Biochemist: What is the target, and where does the binder sit on it?

Structural biologist: It is a YybH family protein from Pseudomonadota. The site spans one side of a helix, several strands and neighbouring loops. All structures and binding effects here are computed, not measured.

Biochemist: The target's sequence is: MTLHDQIQDAETALADAIASRDSAAVVALYTADARLLPDGGPTMAGSREIASFFDQAFSQGIVGSNFVTLEVDGSAEYVIEIGKYELYAQSGNGPRTVAGSGRYLVAWKCVEGKWRLHRDIFNRVGGAE

The starting design, a helical minibinder, is: QSMYEAFEGLSAEEFLELLKEAVKRGNFDEREFEEFLKNHREEFQELLEQLENAPPDEKPEVYKKIFALLAQNGFFPLFWYVYYARMAAARR

Co-folded model of the target and the binder:
Amino acid sequence: MTLHDQIQDAETALADAIASRDSAAVVALYTADARLLPDGGPTMAGSREIASFFDQAFSQGIVGSNFVTLEVDGSAEYVIEIGKYELYAQSGNGPRTVAGSGRYLVAWKCVEGKWRLHRDIFNRVGGAE
Amino acid sequence: QSMYEAFEGLSAEEFLELLKEAVKRGNFDEREFEEFLKNHREEFQELLEQLENAPPDEKPEVYKKIFALLAQNGFFPLFWYVYYARMAAARR
Repeated sequence: MTLHDQIQDAETALADAIASRDSAAVVALYTADARLLPDGGPTMAGSREIASFFDQAFSQGIVGSNFVTLEVDGSAEYVIEIGKYELYAQSGNGPRTVAGSGRYLVAWKCVEGKWRLHRDIFNRVGGAE
Repeated sequence: QSMYEAFEGLSAEEFLELLKEAVKRGNFDEREFEEFLKNHREEFQELLEQLENAPPDEKPEVYKKIFALLAQNGFFPLFWYVYYARMAAARR
């Protein structure tokens, strides 16, 4: 399995955790010292703050995501990924809609044979790309 | 604890002005935002009325509904841009 395939599988696991709307499941996929840099937001440092970001997103109706790995580079221990995302929102029984989309860069650490997010930054892509 | 505590003391009108400022600062499409306001006029007005009339400890739930409506219409994560617009205004 290529590094690209391994990282895409790890992104799919993150998307599944987000779909469960369980911030503990999400942060388990990050390293303990991870940093999340949300579009327009403060740096979220460590598990508690990263959980609070996802709890806030869930409270605003985020119910799912799609992550596509575009590029990977690195070693068996540390990988830089560039990818693109869509986030989906739903209110009650209403339709699922795209809440936002853009690109991200993630640094991954291999910890005990599993890829964990170590540094995660994303931003919206506005307009035509 | 709720990040919506940053909005304590805002009237619904002041919040709407911060929201418009956040759309500009975050480079969201202002024309799409105006269309959103037109297309959701009744629902958004009802939420602003709820926000104005809610006691302080119930306002966070109204804010959640407002940002959920915004997210459903492609404006996630506008919350953080509003948050920082509020923080900048509070320092002035």

So if I introduce glutamine in place of the binder's Phe75, does binding go down?

Structural biologist: Yes, it is predicted to drop sharply. Phe75 only grazes the target's Ala99, yet with glutamine no reliable complex emerges. So little contact cannot explain the loss; perhaps the ring supports the binder's own fold.

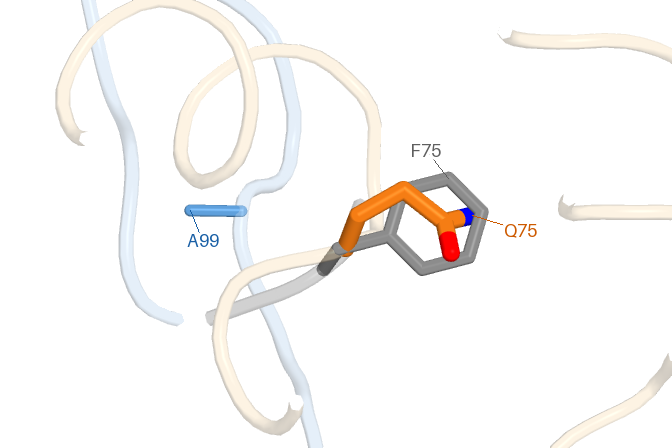
Glutamine in place of Phe75, overlaid on the earlier pose near the target's Ala99, with the old side chain gray, the new one orange and target residues blue. In every panel, a dashed line is a polar contact in that particular model; the text counts only contacts that most of the models share.

Biochemist: Does glutamate in place of Asn27 reduce binding?

Structural biologist: No, predicted binding holds. Either loop residue just brushes the target's Arg124, so the added negative charge finds no salt bridge. The starting design remains the incumbent, the best so far, and each mutation is made on the incumbent.

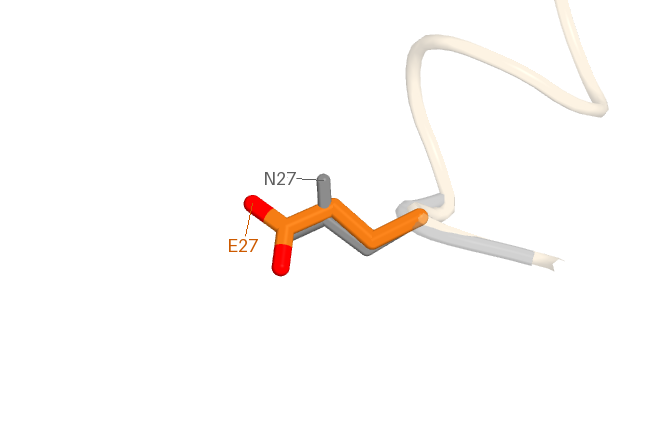
Glutamate in place of Asn27, with no target residue near enough to draw.

Biochemist: Would valine in place of Gly74 compromise the binder's hold?

Structural biologist: Unlikely; the modelled hold stays about the same. This loop position skims the target's Val98 and Ala99, and valine adds a light touch on Gly100. The binder's Tyr81 gains a hydrogen bond to the target's Arg124, but some packing disappears elsewhere, perhaps offsetting it.

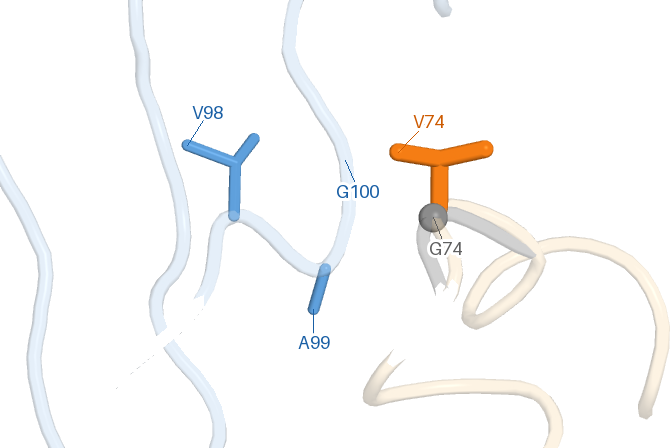
Valine in place of Gly74, beside the target's Val98, Ala99 and Gly100.

Biochemist: Does glycine in place of Ala71 reduce affinity?

Structural biologist: Yes, predicted affinity decreases. Ala71, in the binder's fourth helix, lightly touches the target's Gln60, Ala89 and the strand from Thr97 to Ala99. Glycine no longer reaches Gln60 or Thr97, and its flexibility probably loosens the helix.

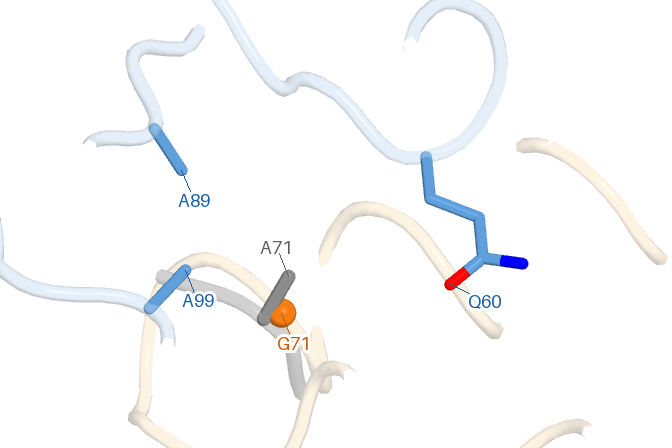
Glycine in place of Ala71, with the target's Gln60, Ala89 and Ala99.

Biochemist: Tell me whether glutamate in place of Phe67 leaves binding better or worse than the incumbent's.

Structural biologist: Far worse, by prediction. Phe67, also in the fourth helix, lies against the target's Gln60, whereas the glutamate design finds no convincing placement. A charged side chain presumably cannot supply the ring's broad packing surface.

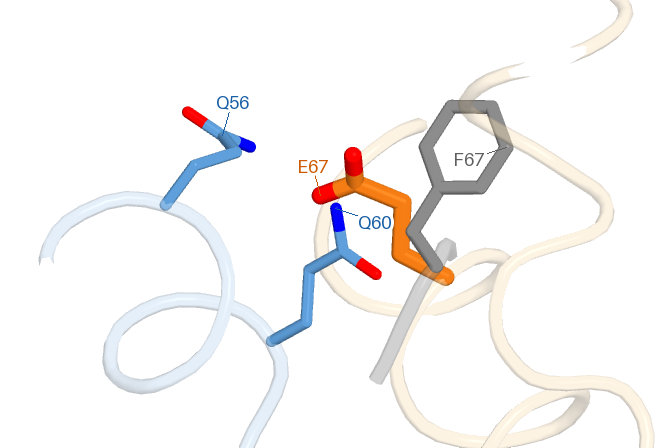
Glutamate in place of Phe67, near the target's Gln56 and Gln60.

Biochemist: If I put serine in place of Tyr4, does binding go down?

Structural biologist: No, it holds steady in the prediction. Tyr4, in the first helix, rests on the target's Gln56, while little serine makes no lasting contact. That packing seems dispensable in this design, though the incumbent keeps its tyrosine.

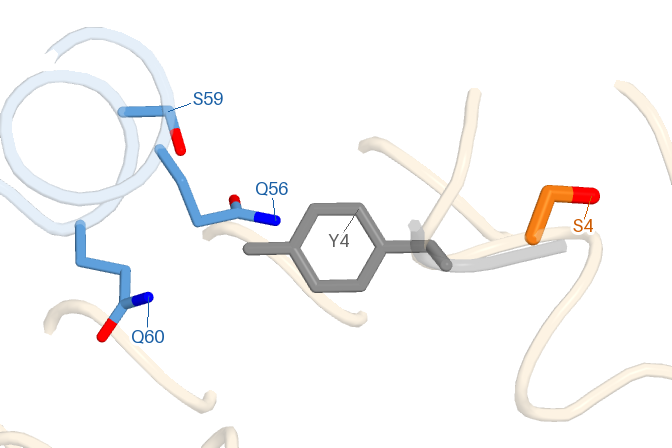
Serine in place of Tyr4, with the target's Gln56, Ser59 and Gln60.

Biochemist: Does isoleucine in place of Phe76 reduce binding?

Structural biologist: Yes, it reduces computed binding. From the fifth helix, Phe76 nestles among the target's Ala57, Ile62, Leu87 and Ala99, with a backbone-to-backbone hydrogen bond to Ala99. Isoleucine keeps only the Ile62 contact. It is hydrophobic too, but apparently too short and branched to fill this pocket.

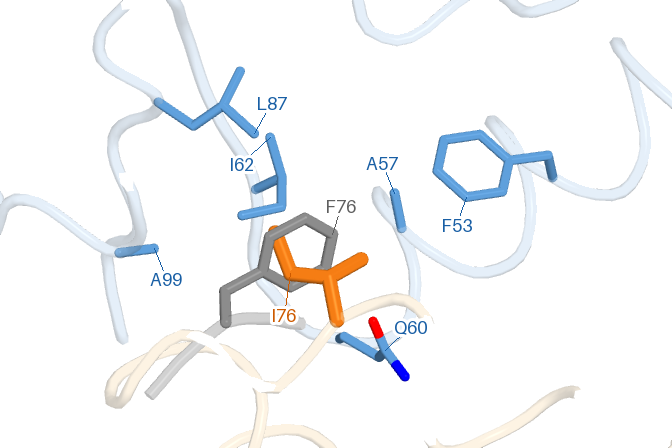
Isoleucine in place of Phe76, among the target's Ala57, Ile62, Leu87 and Ala99.

Biochemist: Would phenylalanine in place of Lys64 compromise the hold?

Structural biologist: Yes, the prediction is a weaker hold. Both side chains reach from the fourth helix to the target's Ser59, while the binder's Tyr4 loses its packing on Gln56. That loss is harmless with serine at position 4, so the contacts offer little explanation. This polar spot may simply suit lysine better.

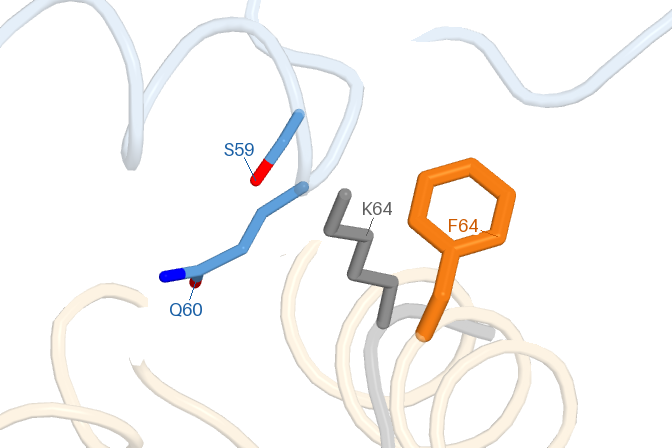
Phenylalanine in place of Lys64, beside the target's Ser59 and Gln60.

Biochemist: Does proline in place of Ala71 reduce affinity?

Structural biologist: Yes, predicted affinity falls steeply. Alanine's light contacts give way to a design with no dependable pose. Proline lacks the backbone hydrogen a helix needs, and glycine is also a poor helix former, so both results suggest the helix must stay firm here.

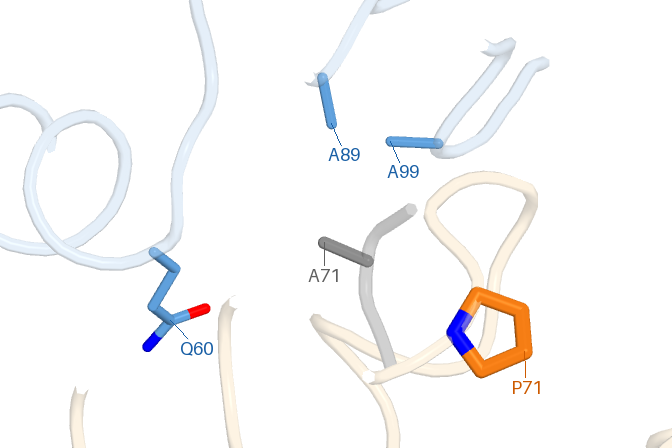
Proline in place of Ala71, overlaid on the earlier pose near the target's Gln60, Ala89 and Ala99.

Biochemist: Is binding better or worse with arginine in place of Tyr81?

Structural biologist: Neither; predicted binding looks about equal. Tyr81, in the fifth helix, hydrogen-bonds to the target's Asp39 and leans on it and Gly40. Arginine keeps the Gly40 contact and forms a salt bridge with Asp39. One polar pairing seems to stand in for the other, and tyrosine stays.

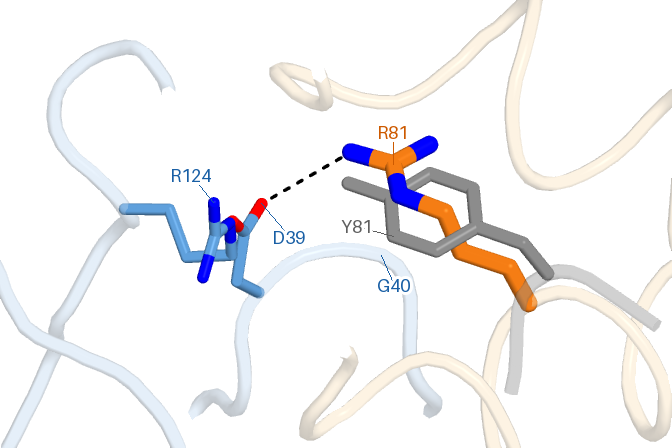
Arginine in place of Tyr81, with the target's Asp39, Gly40 and Arg124.

Biochemist: So if I introduce leucine in place of Phe67, does binding go down?

Structural biologist: Yes, it plunges in the model. Phenylalanine's packing on the target's Gln60 is replaced by no credible binding arrangement. Since uncharged leucine fares as poorly as glutamate, the ring's size or flatness probably matters, at the interface or within the binder.

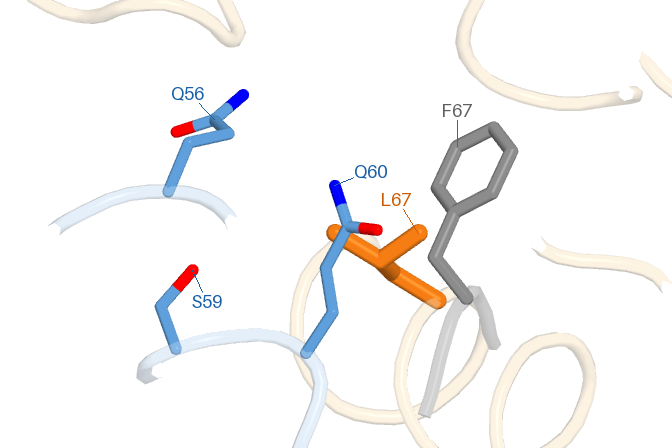
Leucine in place of Phe67, overlaid on the earlier pose near the target's Gln56, Ser59 and Gln60.

Biochemist: Does isoleucine in place of Ala68 reduce binding?

Structural biologist: No, computed binding holds. Both residues meet the target's Gln60 from the fourth helix. There appears to be room for extra bulk, but nothing more for it to grip.

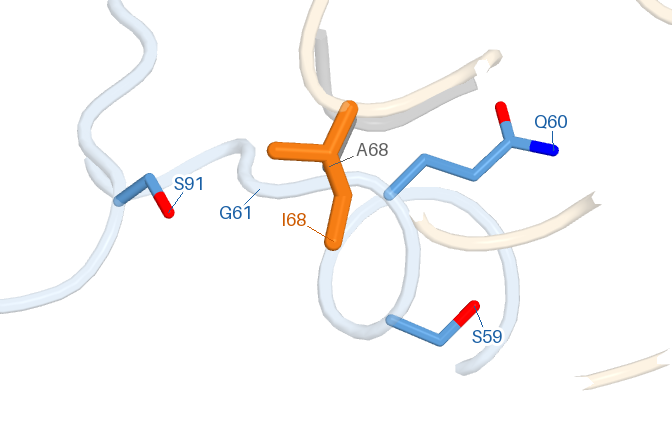
Isoleucine in place of Ala68, near the target's Ser59, Gln60, Gly61 and Ser91.

Biochemist: Would histidine in place of Pro77 compromise the hold?

Structural biologist: Unlikely; the predicted hold tightens greatly, and this design becomes the incumbent. Pro77, in the fifth helix, sits against the target's Asp39 and Arg124. Histidine keeps those contacts, extends to Tyr85 and Phe122, and hydrogen-bonds to Tyr85. A ring that is both aromatic and polar plausibly suits these mixed surroundings. The binder also gains hydrogen bonds from Tyr4 to the target's Ser59 and from the Phe76 backbone to Gln60, so the benefit may spread beyond the histidine.

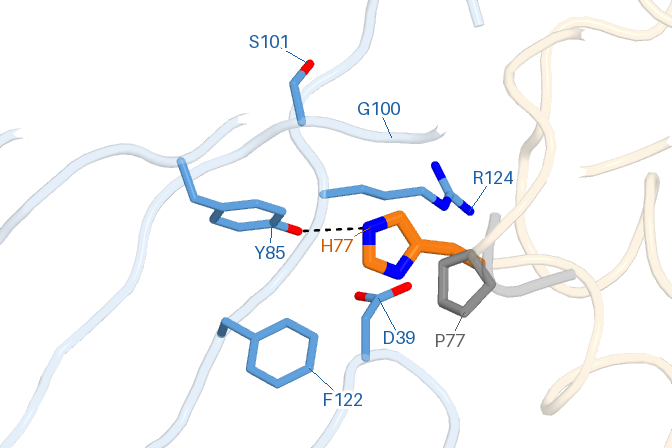
Histidine in place of Pro77, with the target's Asp39, Tyr85, Phe122 and Arg124.

Biochemist: With His77 carried forward, does lysine in place of Ala68 reduce affinity?

Structural biologist: No, predicted affinity seems steady. Lysine rests on the target's Gln60 just as alanine and isoleucine do. The position looks tolerant of both size and charge, and alanine stays.

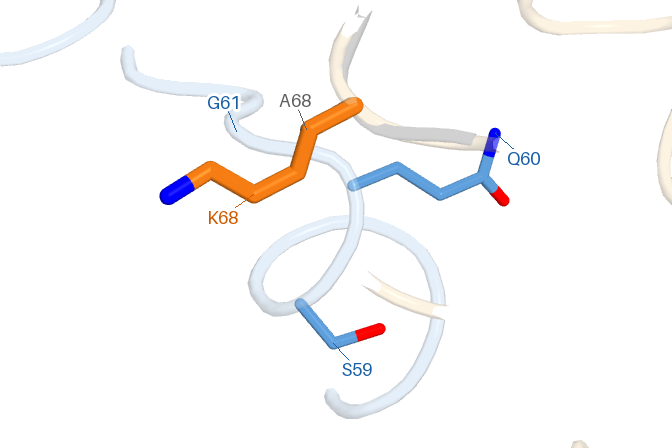
Lysine in place of Ala68, beside the target's Ser59, Gln60 and Gly61.

Biochemist: Tell me whether threonine in place of Glu32 leaves binding better or worse.

Structural biologist: Neither; the predictions are about level. Glu32, in the third helix, brushes the target's tail from Gly127 to Glu129, while threonine settles against Ala128. Removing a negative charge near Glu129 brings no clear gain, possibly because the tail is mobile. The incumbent stands.

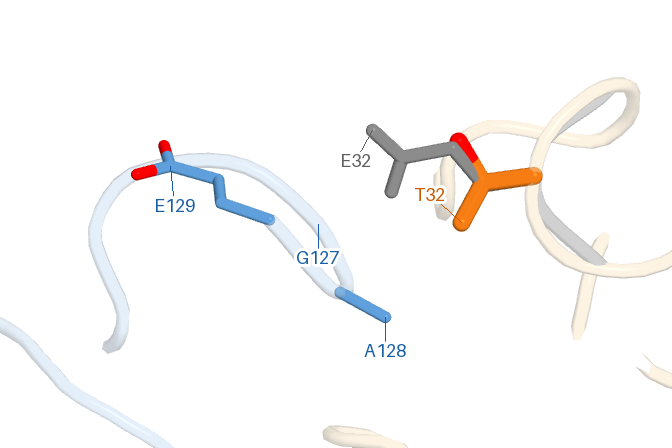
Threonine in place of Glu32, by the target's Gly127, Ala128 and Glu129.

Biochemist: If I introduce phenylalanine in place of Met3, does binding go down?

Structural biologist: No, predicted binding goes up, making this the new incumbent. In the first helix, Met3 touches the target's Ser52 and Gln56. Phenylalanine keeps both and also reaches Met44, probably covering more hydrophobic surface. Elsewhere, the binder's Asn27 gains packing and a backbone hydrogen bond with the target's Ala128, which may contribute.

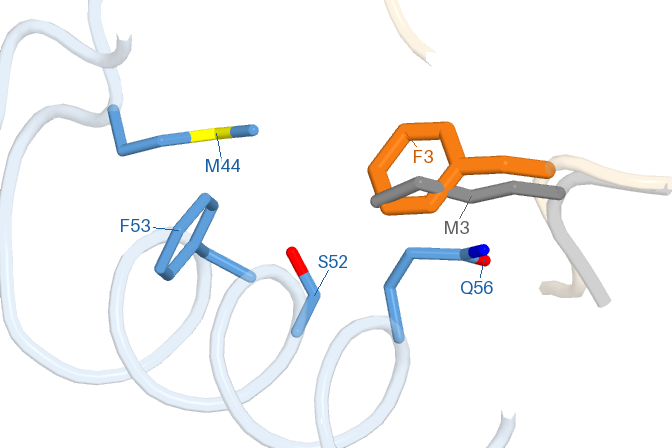
Phenylalanine in place of Met3, with the target's Met44, Ser52, Phe53 and Gln56.

Biochemist: Does leucine in place of Phe79 reduce binding?

Structural biologist: Yes, it greatly reduces predicted binding. Phe79, in the fifth helix, lies across the target's Gln56 and Gln60, whereas leucine scarcely reaches Gln60. The binder's Tyr4 also loses its hold on Gln56, and Phe3 shifts from Ser52 toward Gln60. Despite some new packing by the binder's Gln72, the smaller side chain seems to unsettle the whole patch along the target's helix.

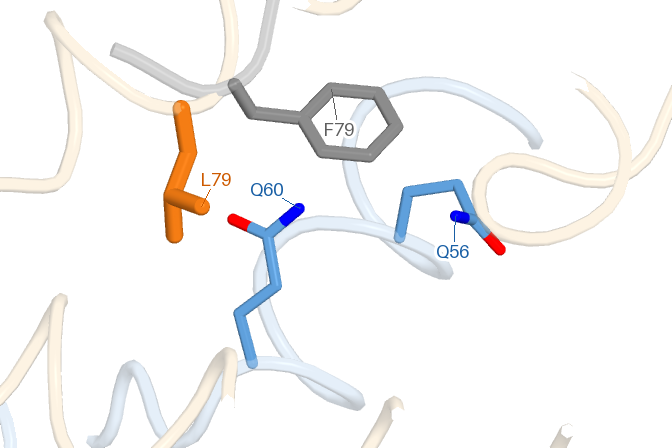
Leucine in place of Phe79, beside the target's Gln56 and Gln60.

Biochemist: Which design is best overall?

Structural biologist: The one with histidine in place of Pro77 and phenylalanine in place of Met3. Its interface is modelled with confidence, and it is predicted to bind far better than the start.

Its sequence is: QSFYEAFEGLSAEEFLELLKEAVKRGNFDEREFEEFLKNHREEFQELLEQLENAPPDEKPEVYKKIFALLAQNGFFHLFWYVYYARMAAARR

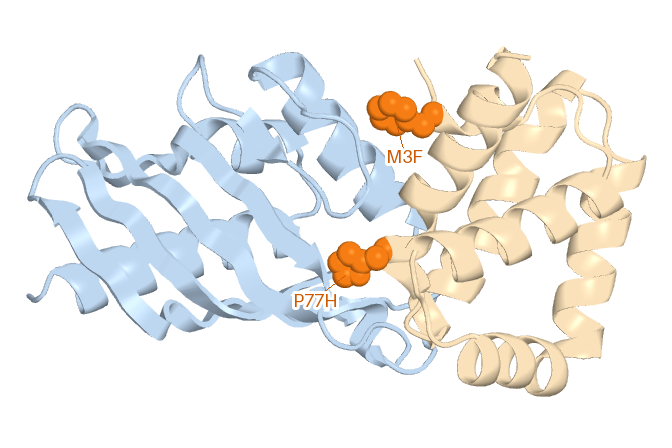
The whole final complex, with the target pale blue, the binder pale orange and the changed side chains, Phe3 and His77, as orange spheres.

Biochemist: What does this target want from a binder?

Structural biologist: The predictions favor rings, especially on the binder's fifth helix. Phe76 fills the hydrophobic pocket by the target's Ile62 and Leu87, and His77 adds packing and a hydrogen bond at Tyr85. The binder's Phe79, Phe67 and Phe3 cover the target's helix from Ser52 to Gln60. Binder position 81 accepts tyrosine or arginine as a partner for Asp39. Trp80 and Tyr84 cover the target's loop around Gly41, though their importance is untested.

The predictions also favor keeping the binder's Phe75, Ala71 and Lys64, while the substitutions tried at 4, 27, 32, 68 and 74 make little difference. They argue against aliphatic replacements for Phe67, Phe76 or Phe79, glutamate at 67, glutamine at 75, phenylalanine at 64, and glycine or proline at 71.